# Side-chain variants of a minibinder against an MmcQ-like protein

The target is an MmcQ-like protein from Gammaproteobacteria.

Target sequence: MNQKDVELFLLSQKAAESGLPFGPQALVFKVMGKMFAVVSQQEAVARVTLKGTPADVAFLVDEFAAIKPGYYMDKKHWMTISLSGEIDDGMLQDLIIRSYHLVVAKLKKSERDRLTQQE

Starting binder sequence: QKYLDKPASYYSADEKAAILIEELKGLAPDVPEVVEKAYAKDPEIMKKAYEFAREDKEDAYFYLKQIASQ

Predicted starting complex, target first:
């Protein structure tokens, strides 16, 4: 998946919205006002920053050169994935879905209720 | 928290910085340094960071960290 493919997949998540709240260097993806992904570039290499459990983040950062502790985020719960080709499409899509659901799981009941009304 | 219930205009820049350090400290160990570096660049950054923190503490941290890294 290239950067455009990742952005389209992120927006395909239910009620996902994107924006530039911190300026043009980081495209931020939110569900009910909470960040679940950030797309950025460093030296023309696209990166996606995703939420994970501390165990998953620690494991994945250790196992994959393309995965580093989250850029501009809490390092225990966030990881930054370079779109270098090391991480295959299926794994990347699964990590995106996991990030989205981790964020949704922490929403207030009223926010989750509004989410189910968006069918 | 209790401190984030009031609008940004209620507090001085120094007070906002102290509130942000306290309210964001659970996110990362570098929060005091990040807030202090951003304050040193421009105390008025504390207004926007405080406004972000009222909505989502992670937004405030991202904003401050981005500025502290410039």
């Amino acid at each position: 998946m290239n950067q455009k493919d990742v952005e389209l997949f992120l927006l395909s998540q239910k009620a996902a919205e994107s924006g530039l709240p911190f300026g043009p260097q980081a495209l931020v993806f939110k569900v009910m006002g909470k960040m679940f992904a950030v797309v950025s570039q460093q030296e023309a290499v696209a990166r996606v920053t995703l939420k994970g459990t501390p165990a998953d983040v620690a494991f994945l950062v250790d196992e994959f050169a393309a995965i580093k502790p989250g850029y501009y985020m809490d390092k225990k719960h966030w990881m930054t994935i370079s779109l270098s080709g090391e991480i295959d499409d299926g794994m990347l899509q699964d990590l995106i879905i996991r990030s989205y659901h981790l964020v949704v799981a922490k929403l207030k009941k009223s926010e989750r209720d509004r989410l189910t009304q968006q069918e | 928290q209790k401190y984030l219930d009031k609008p940004a205009s209620y507090y001085s820049a120094d007070e906002k910085a102290a509130i942000l350090i306290e309210e964001l400290k659970g996110l990362a160990p570098d929060v005091p340094e990040v807030v202090e570096k951003a304050y040193a660049k421009d105390p008025e950054i504390m207004k926007k960071a405080y406004e972000f923190a009222r909505e989502d503490k992670e937004d405030a941290y991202f904003y401050l960290k981005q500025i502290a890294s410039q």

All structures and binding outcomes described here are computational predictions, and none comes from an assay.

## 1. Glu58Asp and Phe62Tyr

The first mutant combines Glu58Asp and Phe62Tyr in binder helix 4 and gives a predicted gain over the start. Glu58 hydrogen-bonds to target Trp78, whereas the shorter Asp58 rests against that residue and target Met73. Tyr62 keeps the phenylalanine's place among target Phe22, Ala26, Val38, Tyr72 and Met73, a largely hydrophobic patch suited to an aromatic ring. Nearby, binder Asp56 acquires a hydrogen bond to the backbone of target Met35. Neither edit can be credited alone, and both pass into the running best.

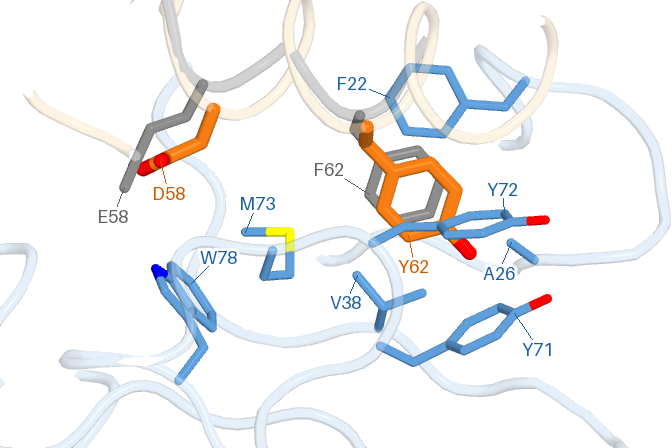
Phe62Tyr and Glu58Asp, with old side chains in gray, new ones in orange, and target residues including Phe22, Tyr72, Met73 and Trp78 in blue. Here and below, any dashes link polar atoms that lie close in one sampled model; the text counts only contacts that most of the models share.

## 2. Phe52Tyr and Gln66Met

Phe52Tyr in helix 3, together with Gln66Met in helix 4, is disfavored by the calculation. Binder Phe52 lies against target Pro21 and Phe22; tyrosine keeps the Phe22 contact but meets Pro21 through a hydrogen bond to its backbone. Binder Met66 still touches target Tyr72, but replaces the glutamine's hydrogen bond to the Phe22 backbone with nonpolar contact. Either exchange could be responsible, and neither edit is kept.

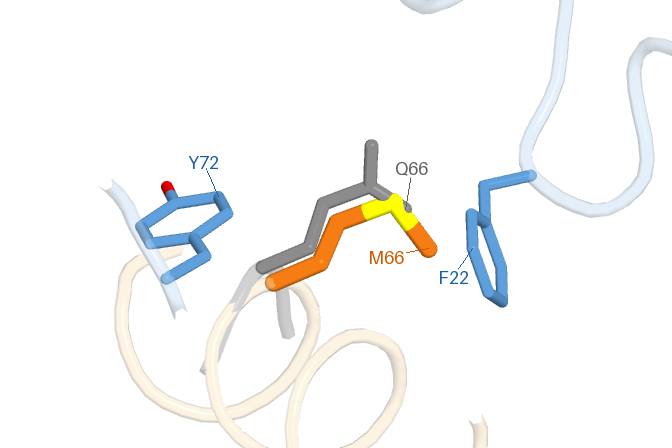
Gln66Met beside target Phe22 and Tyr72.

## 3. Tyr61Trp

Tyr61Trp, in helix 4, is favored by the calculation. The tyrosine touches target Tyr72 and Met73, while the tryptophan retains only Met73. Elsewhere, Leu27 in binder helix 1 comes into contact with target Asp74. The larger ring may cover the methionine better, or the benefit may come indirectly through Leu27. Trp61 joins the running best.

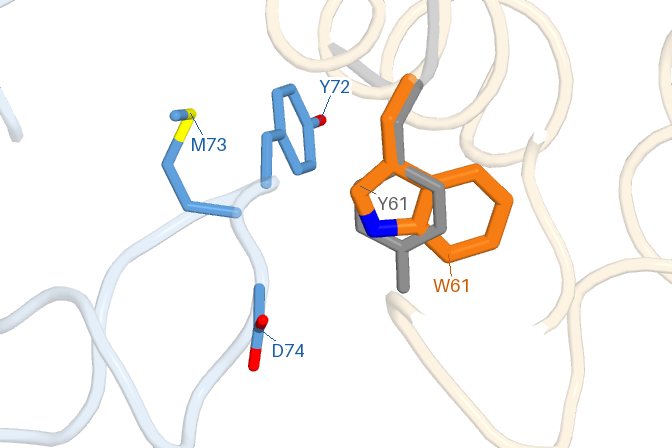
Tyr61Trp with target Tyr72, Met73 and Asp74.

## 4. Phe52Leu

In helix 3, Phe52Leu produces a large predicted loss. Where phenylalanine sits against target Pro21 and Phe22, leucine only grazes Phe22. A new hydrogen bond from binder Lys48 to the Pro21 backbone does not compensate. Proline and phenylalanine both pair well with flat aromatic faces, which suggests that hydrophobicity alone is insufficient against this target loop. The binder keeps Phe52.

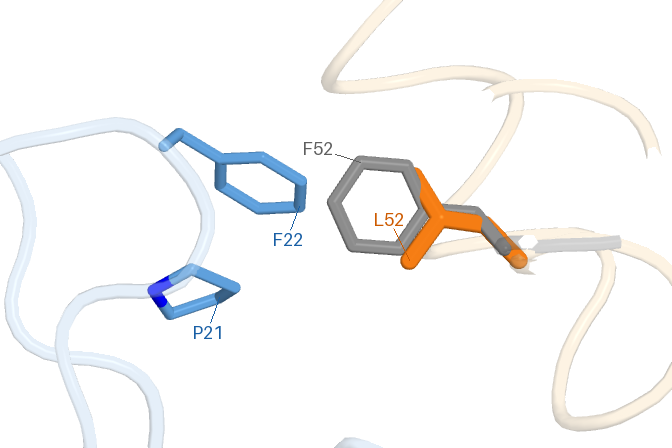
Phe52Leu next to target Pro21 and Phe22.

## 5. Ser69Leu

The calculation disfavors Ser69Leu, near the end of helix 4. Serine both touches target Tyr72 and hydrogen-bonds to it. Leucine maintains contact but has no hydroxyl, and its extra nonpolar surface apparently fails to repay the missing bond. The running best is unchanged.

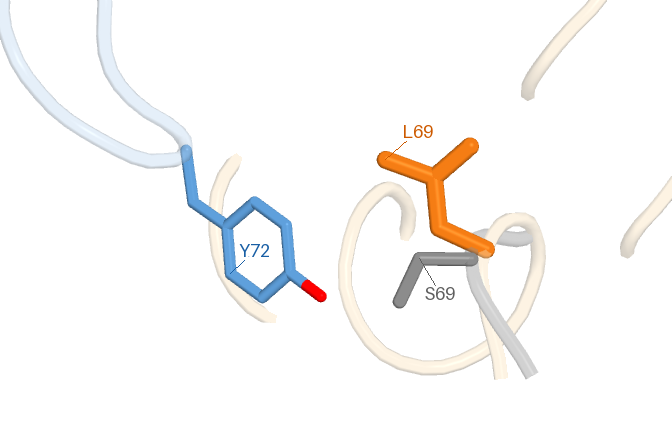
Ser69Leu beside target Tyr72.

## 6. Lys65Phe

Lys65Phe, one turn earlier in helix 4, brings a large predicted loss. Both side chains lie against target Tyr72, but in the mutant binder Ser69 loses its hydrogen bond to that tyrosine. A rigid ring may fit here less easily than the flexible lysine chain, disturbing the neighboring interaction. Lys65 stays.

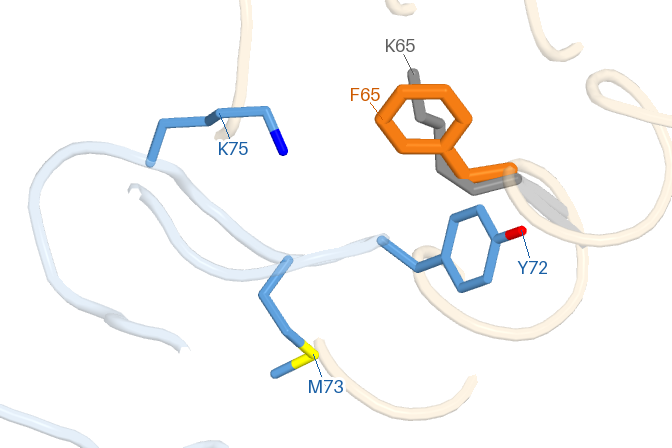
Lys65Phe with target Tyr72, Met73 and Lys75.

## 7. Phe52Trp and Glu55Phe

The helix 3 pair Phe52Trp and Glu55Phe is strongly disfavored by the calculation. The mutant cannot be placed reliably on the target, so its contacts are unknown. In the running best, Phe52 meets target Pro21 and Phe22, while Glu55 touches target Gly33 and hydrogen-bonds through its own backbone to target Lys34. Bulkier side chains could crowd either site, and both edits are discarded.

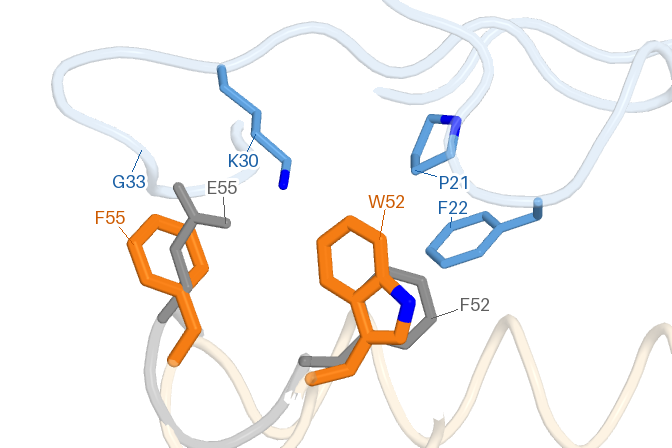
Phe52Trp and Glu55Phe with target Pro21, Phe22, Lys30 and Gly33.

## 8. Phe52Val and Tyr62Ile

Combining Phe52Val in helix 3 with Tyr62Ile in helix 4 leads to a large predicted loss. No dependable bound arrangement emerges. The edits remove the rings that face target Pro21 and Phe22 and the patch around target Ala26 and Val38. Smaller, β-branched residues probably fill these spaces poorly and are also less suited to helices, although the separate effects are unresolved. Both rings are retained.

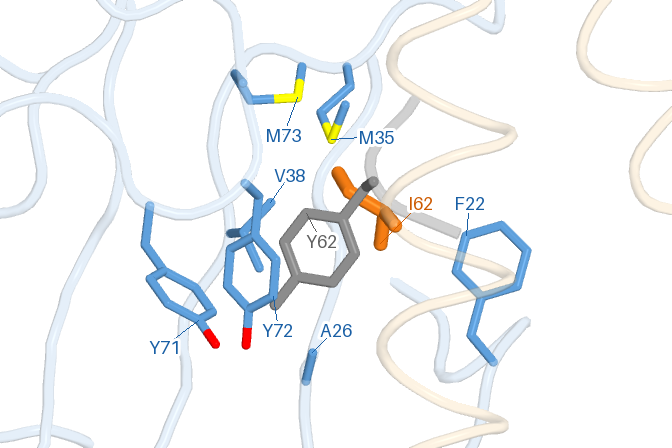
Tyr62Ile among target residues including Phe22, Ala26, Val38, Tyr72 and Met73.

## 9. Lys48Phe and Trp61Val

The mutant carrying Lys48Phe in helix 3 and Trp61Val in helix 4 is heavily disfavored by the calculation. Its position on the target is uncertain. Beforehand, binder Lys48 only brushes target Pro21, whereas Trp61 rests on target Met73. Removing the large ring is a plausible cause, but harm from the new phenylalanine cannot be excluded. Neither edit goes forward.

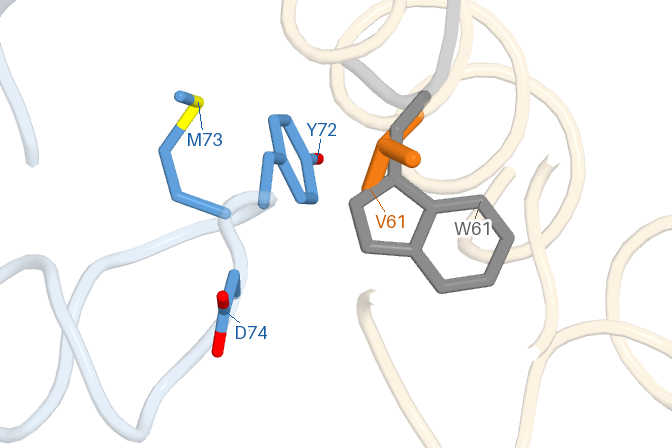
Trp61Val with target Tyr72, Met73 and Asp74.

## 10. Glu55Gln and Asp56Tyr

Glu55Gln at the end of helix 3 and Asp56Tyr in the following loop together give a large predicted loss. The calculation finds no trustworthy complex. In the running best, these acidic residues meet target Gly33 and Lys34, and Asp56 hydrogen-bonds to the backbone of target Met35. Removing negative charge beside a lysine may be costly, as may putting a ring in the aspartate's place. The pair is dropped.

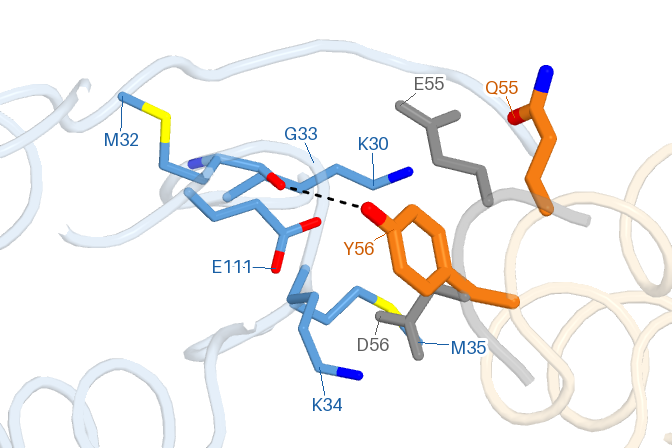
Asp56Tyr and Glu55Gln near target Lys30, Gly33, Lys34 and Met35.

## 11. Leu27Met and Asp58Leu

With Leu27Met in helix 1 and Asp58Leu in helix 4, the predicted loss is large. The original Leu27 touches target Asp74, and Asp58 lies against target Met73 and Trp78, but the mutant has no reliable placement for comparison. Leucine might seem compatible with methionine and tryptophan, so the old contacts do not explain the result. The running best stands.

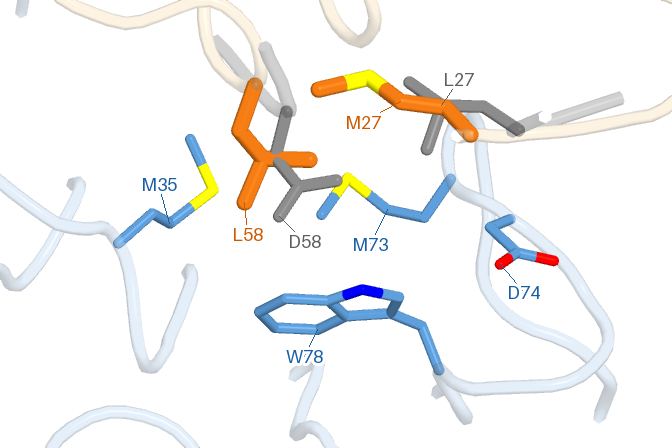
Asp58Leu and Leu27Met with target Met35, Met73, Asp74 and Trp78.

## 12. Phe52Leu and Trp61Tyr

Phe52Leu, now paired with the reversion Trp61Tyr, is strongly disfavored by the calculation. The binding geometry is unresolved, leaving the fate of the contacts with target Pro21, Phe22 and Met73 unknown. The outcome agrees with mutants 3 and 4, which favor tryptophan at binder position 61 and phenylalanine at 52. Both of those residues remain.

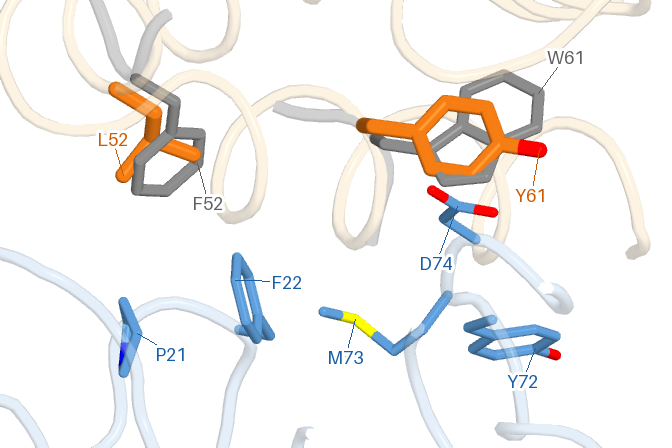
Trp61Tyr and Phe52Leu with target Pro21, Phe22, Tyr72, Met73 and Asp74.

## 13. Phe52Asn and Asp56Arg

Phe52Asn in helix 3 and Asp56Arg in the adjoining loop yield a large predicted loss. No convincing bound structure is obtained. Asparagine removes the aromatic surface facing target Pro21 and Phe22, while arginine puts a long, positive side chain where aspartate meets target Lys34. Lost packing and charge repulsion are both reasonable inferences, and neither edit is adopted.

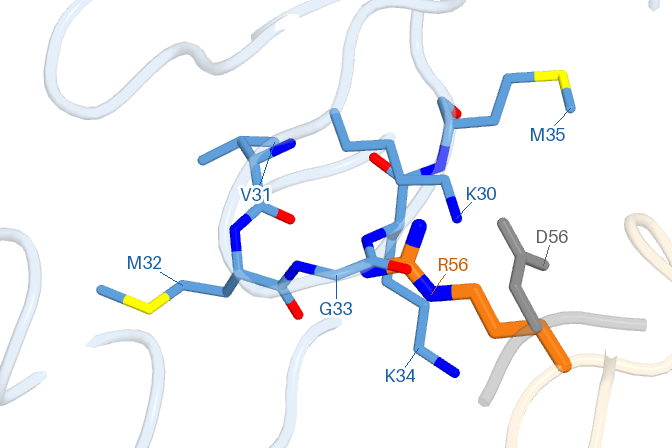
Asp56Arg, with the mutant laid onto the earlier design's pose, near target Lys30, Gly33, Lys34 and Met35.

## 14. Gln66Val

Gln66Val, in helix 4, leaves predicted binding essentially unchanged. In the current running best the glutamine simply rests against target Tyr72, and valine does likewise. This contact seems not to need the amide group. With no advantage to the edit, Gln66 is kept.

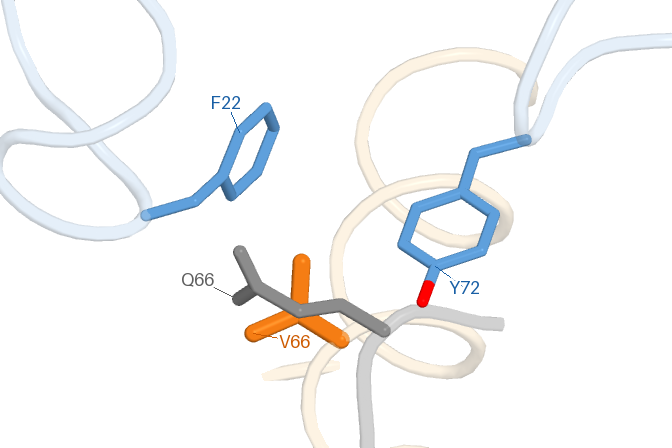
Gln66Val beside target Phe22 and Tyr72.

## 15. Leu27Gly

The helix 1 edit Leu27Gly causes a large predicted loss. Leucine reaches target Asp74, whereas glycine, lacking a side chain, makes only marginal contact. Glycine also tends to destabilize helices, so the cost may lie in the binder's own fold as well as at the interface. Leu27 is retained.

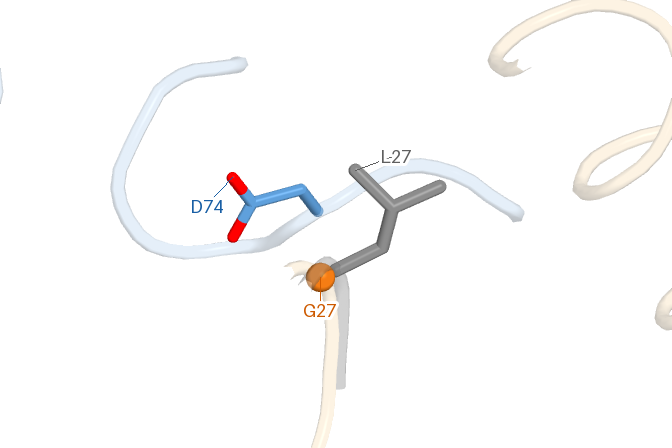
Leu27Gly opposite target Asp74.

## 16. Asp58Glu

Asp58Glu restores the starting residue in helix 4 and is strongly disfavored by the calculation. Glutamate preserves the contacts with target Met73 and Trp78 and regains the hydrogen bond to Trp78. However, its extra methylene brings the carboxylate close to target Asp74, and repulsion between the like charges probably outweighs the bond. Asp58 stays, and this result suggests that it contributes to the gain in mutant 1.

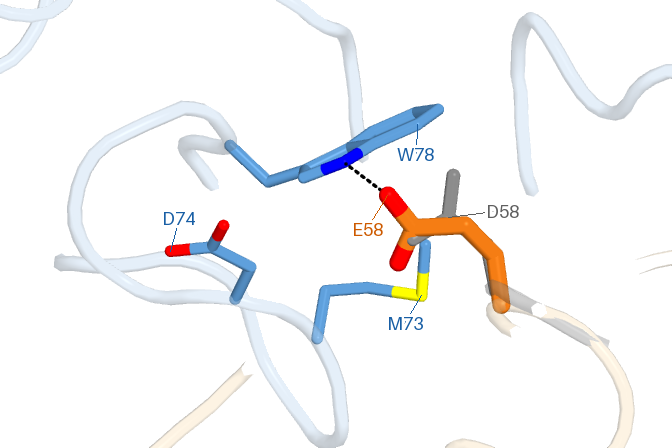
Asp58Glu with target Met73, Asp74 and Trp78.

## 17. Asp56Tyr

On its own, the loop edit Asp56Tyr gives a large predicted loss. The complex can no longer be modelled with confidence. Aspartate fits against target Lys34 and hydrogen-bonds to the target Met35 backbone, an arrangement that a bulky, neutral tyrosine is unlikely to reproduce. This edit would suffice to explain mutant 10, leaving the effect of Glu55Gln unknown. It is not carried forward.

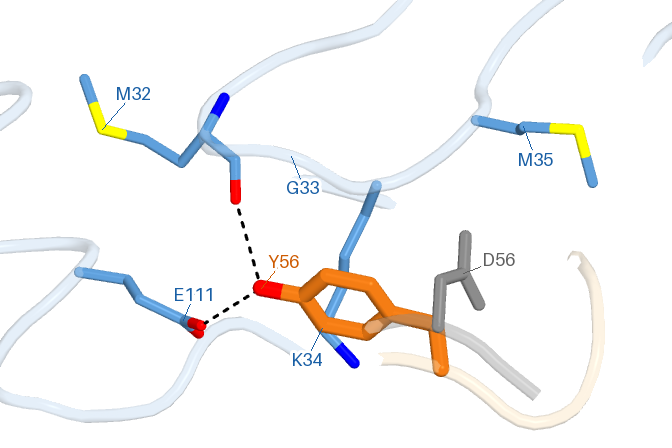
Asp56Tyr near target Met32, Gly33, Lys34, Met35 and Glu111.

## 18. Asp59Met

In helix 4, Asp59Met produces a large predicted gain. Aspartate touches target Phe22 and forms a salt bridge with target Lys30. Methionine gives up the charge pairing but nestles among target Pro21, Phe22, Lys30 and Met35. These surroundings, including the lysine's hydrocarbon stem, are largely nonpolar, so filling them with a flexible hydrophobic chain appears to be worth more than the salt bridge. Met59 enters the running best.

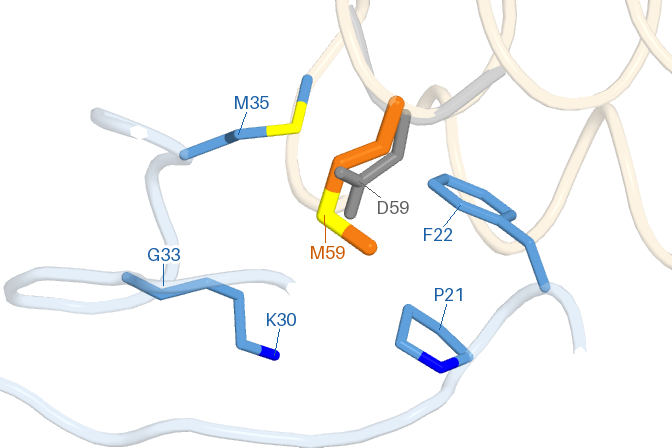
Asp59Met among target Pro21, Phe22, Lys30, Gly33 and Met35.

## 19. Lys65Tyr

Lys65Tyr, also in helix 4, is disfavored by the calculation. Tyrosine contacts target Tyr72 as lysine does, and binder Lys48 gains a hydrogen bond to the target Pro21 backbone, but binder Ser69 loses its packing against Tyr72. As with phenylalanine, a ring at position 65 seems to interfere with the nearby serine. The lysine remains.

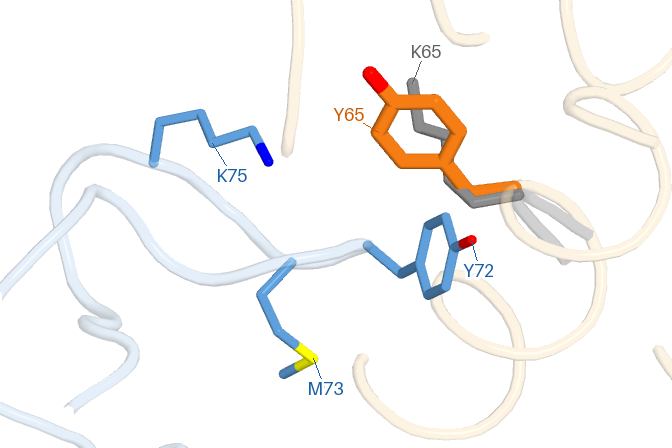
Lys65Tyr with target Tyr72, Met73 and Lys75.

## The final design and the target's preferences

The best design overall is mutant 18, which carries Glu58Asp, Asp59Met, Tyr61Trp and Phe62Tyr. It shows a large predicted gain over the start, and its interface is modelled with confidence.

Final binder sequence: QKYLDKPASYYSADEKAAILIEELKGLAPDVPEVVEKAYAKDPEIMKKAYEFAREDKDMAWYYLKQIASQ

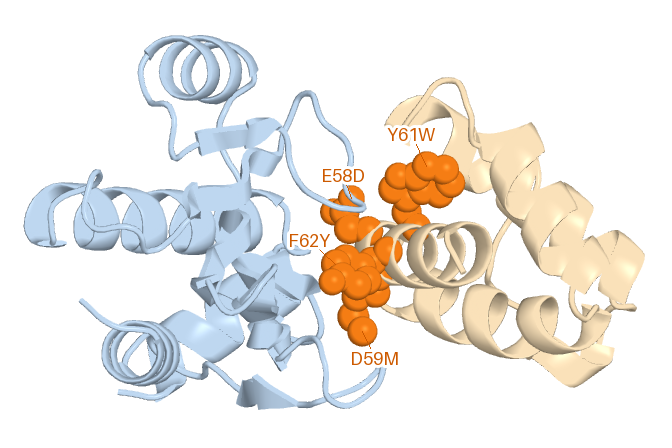
The whole final complex, with the target in pale blue, the binder in pale orange and side chains that differ from the start as orange spheres.

The predictions favor a binder that covers the target's Pro21–Phe22 loop and the surface around Met73 with well-fitted aromatic and hydrophobic side chains. On the binder, this means phenylalanine at 52, methionine in preference to aspartate at 59, and tryptophan at 61, supported by Leu27. Binder Tyr62 spans the patch between target Phe22 and Met73, and Tyr63 also touches Phe22, although neither is tested alone.

Around this center, the favored residues are short and polar: binder Asp56 at the target Met35 backbone, Asp58 against target Met73 and Trp78, and Ser69 bonded to target Tyr72. In the final model, binder Glu55 forms a salt bridge with target Lys30. Beside Tyr72, flexible lysine is preferred at binder position 65, while 66 accepts glutamine or valine.

The predictions argue against leucine at binder position 52, glycine at 27, a bulky ring at 56 or 65, leucine in place of the hydroxyl-bearing serine at 69, and a longer acid at 58 that brings negative charge toward target Asp74.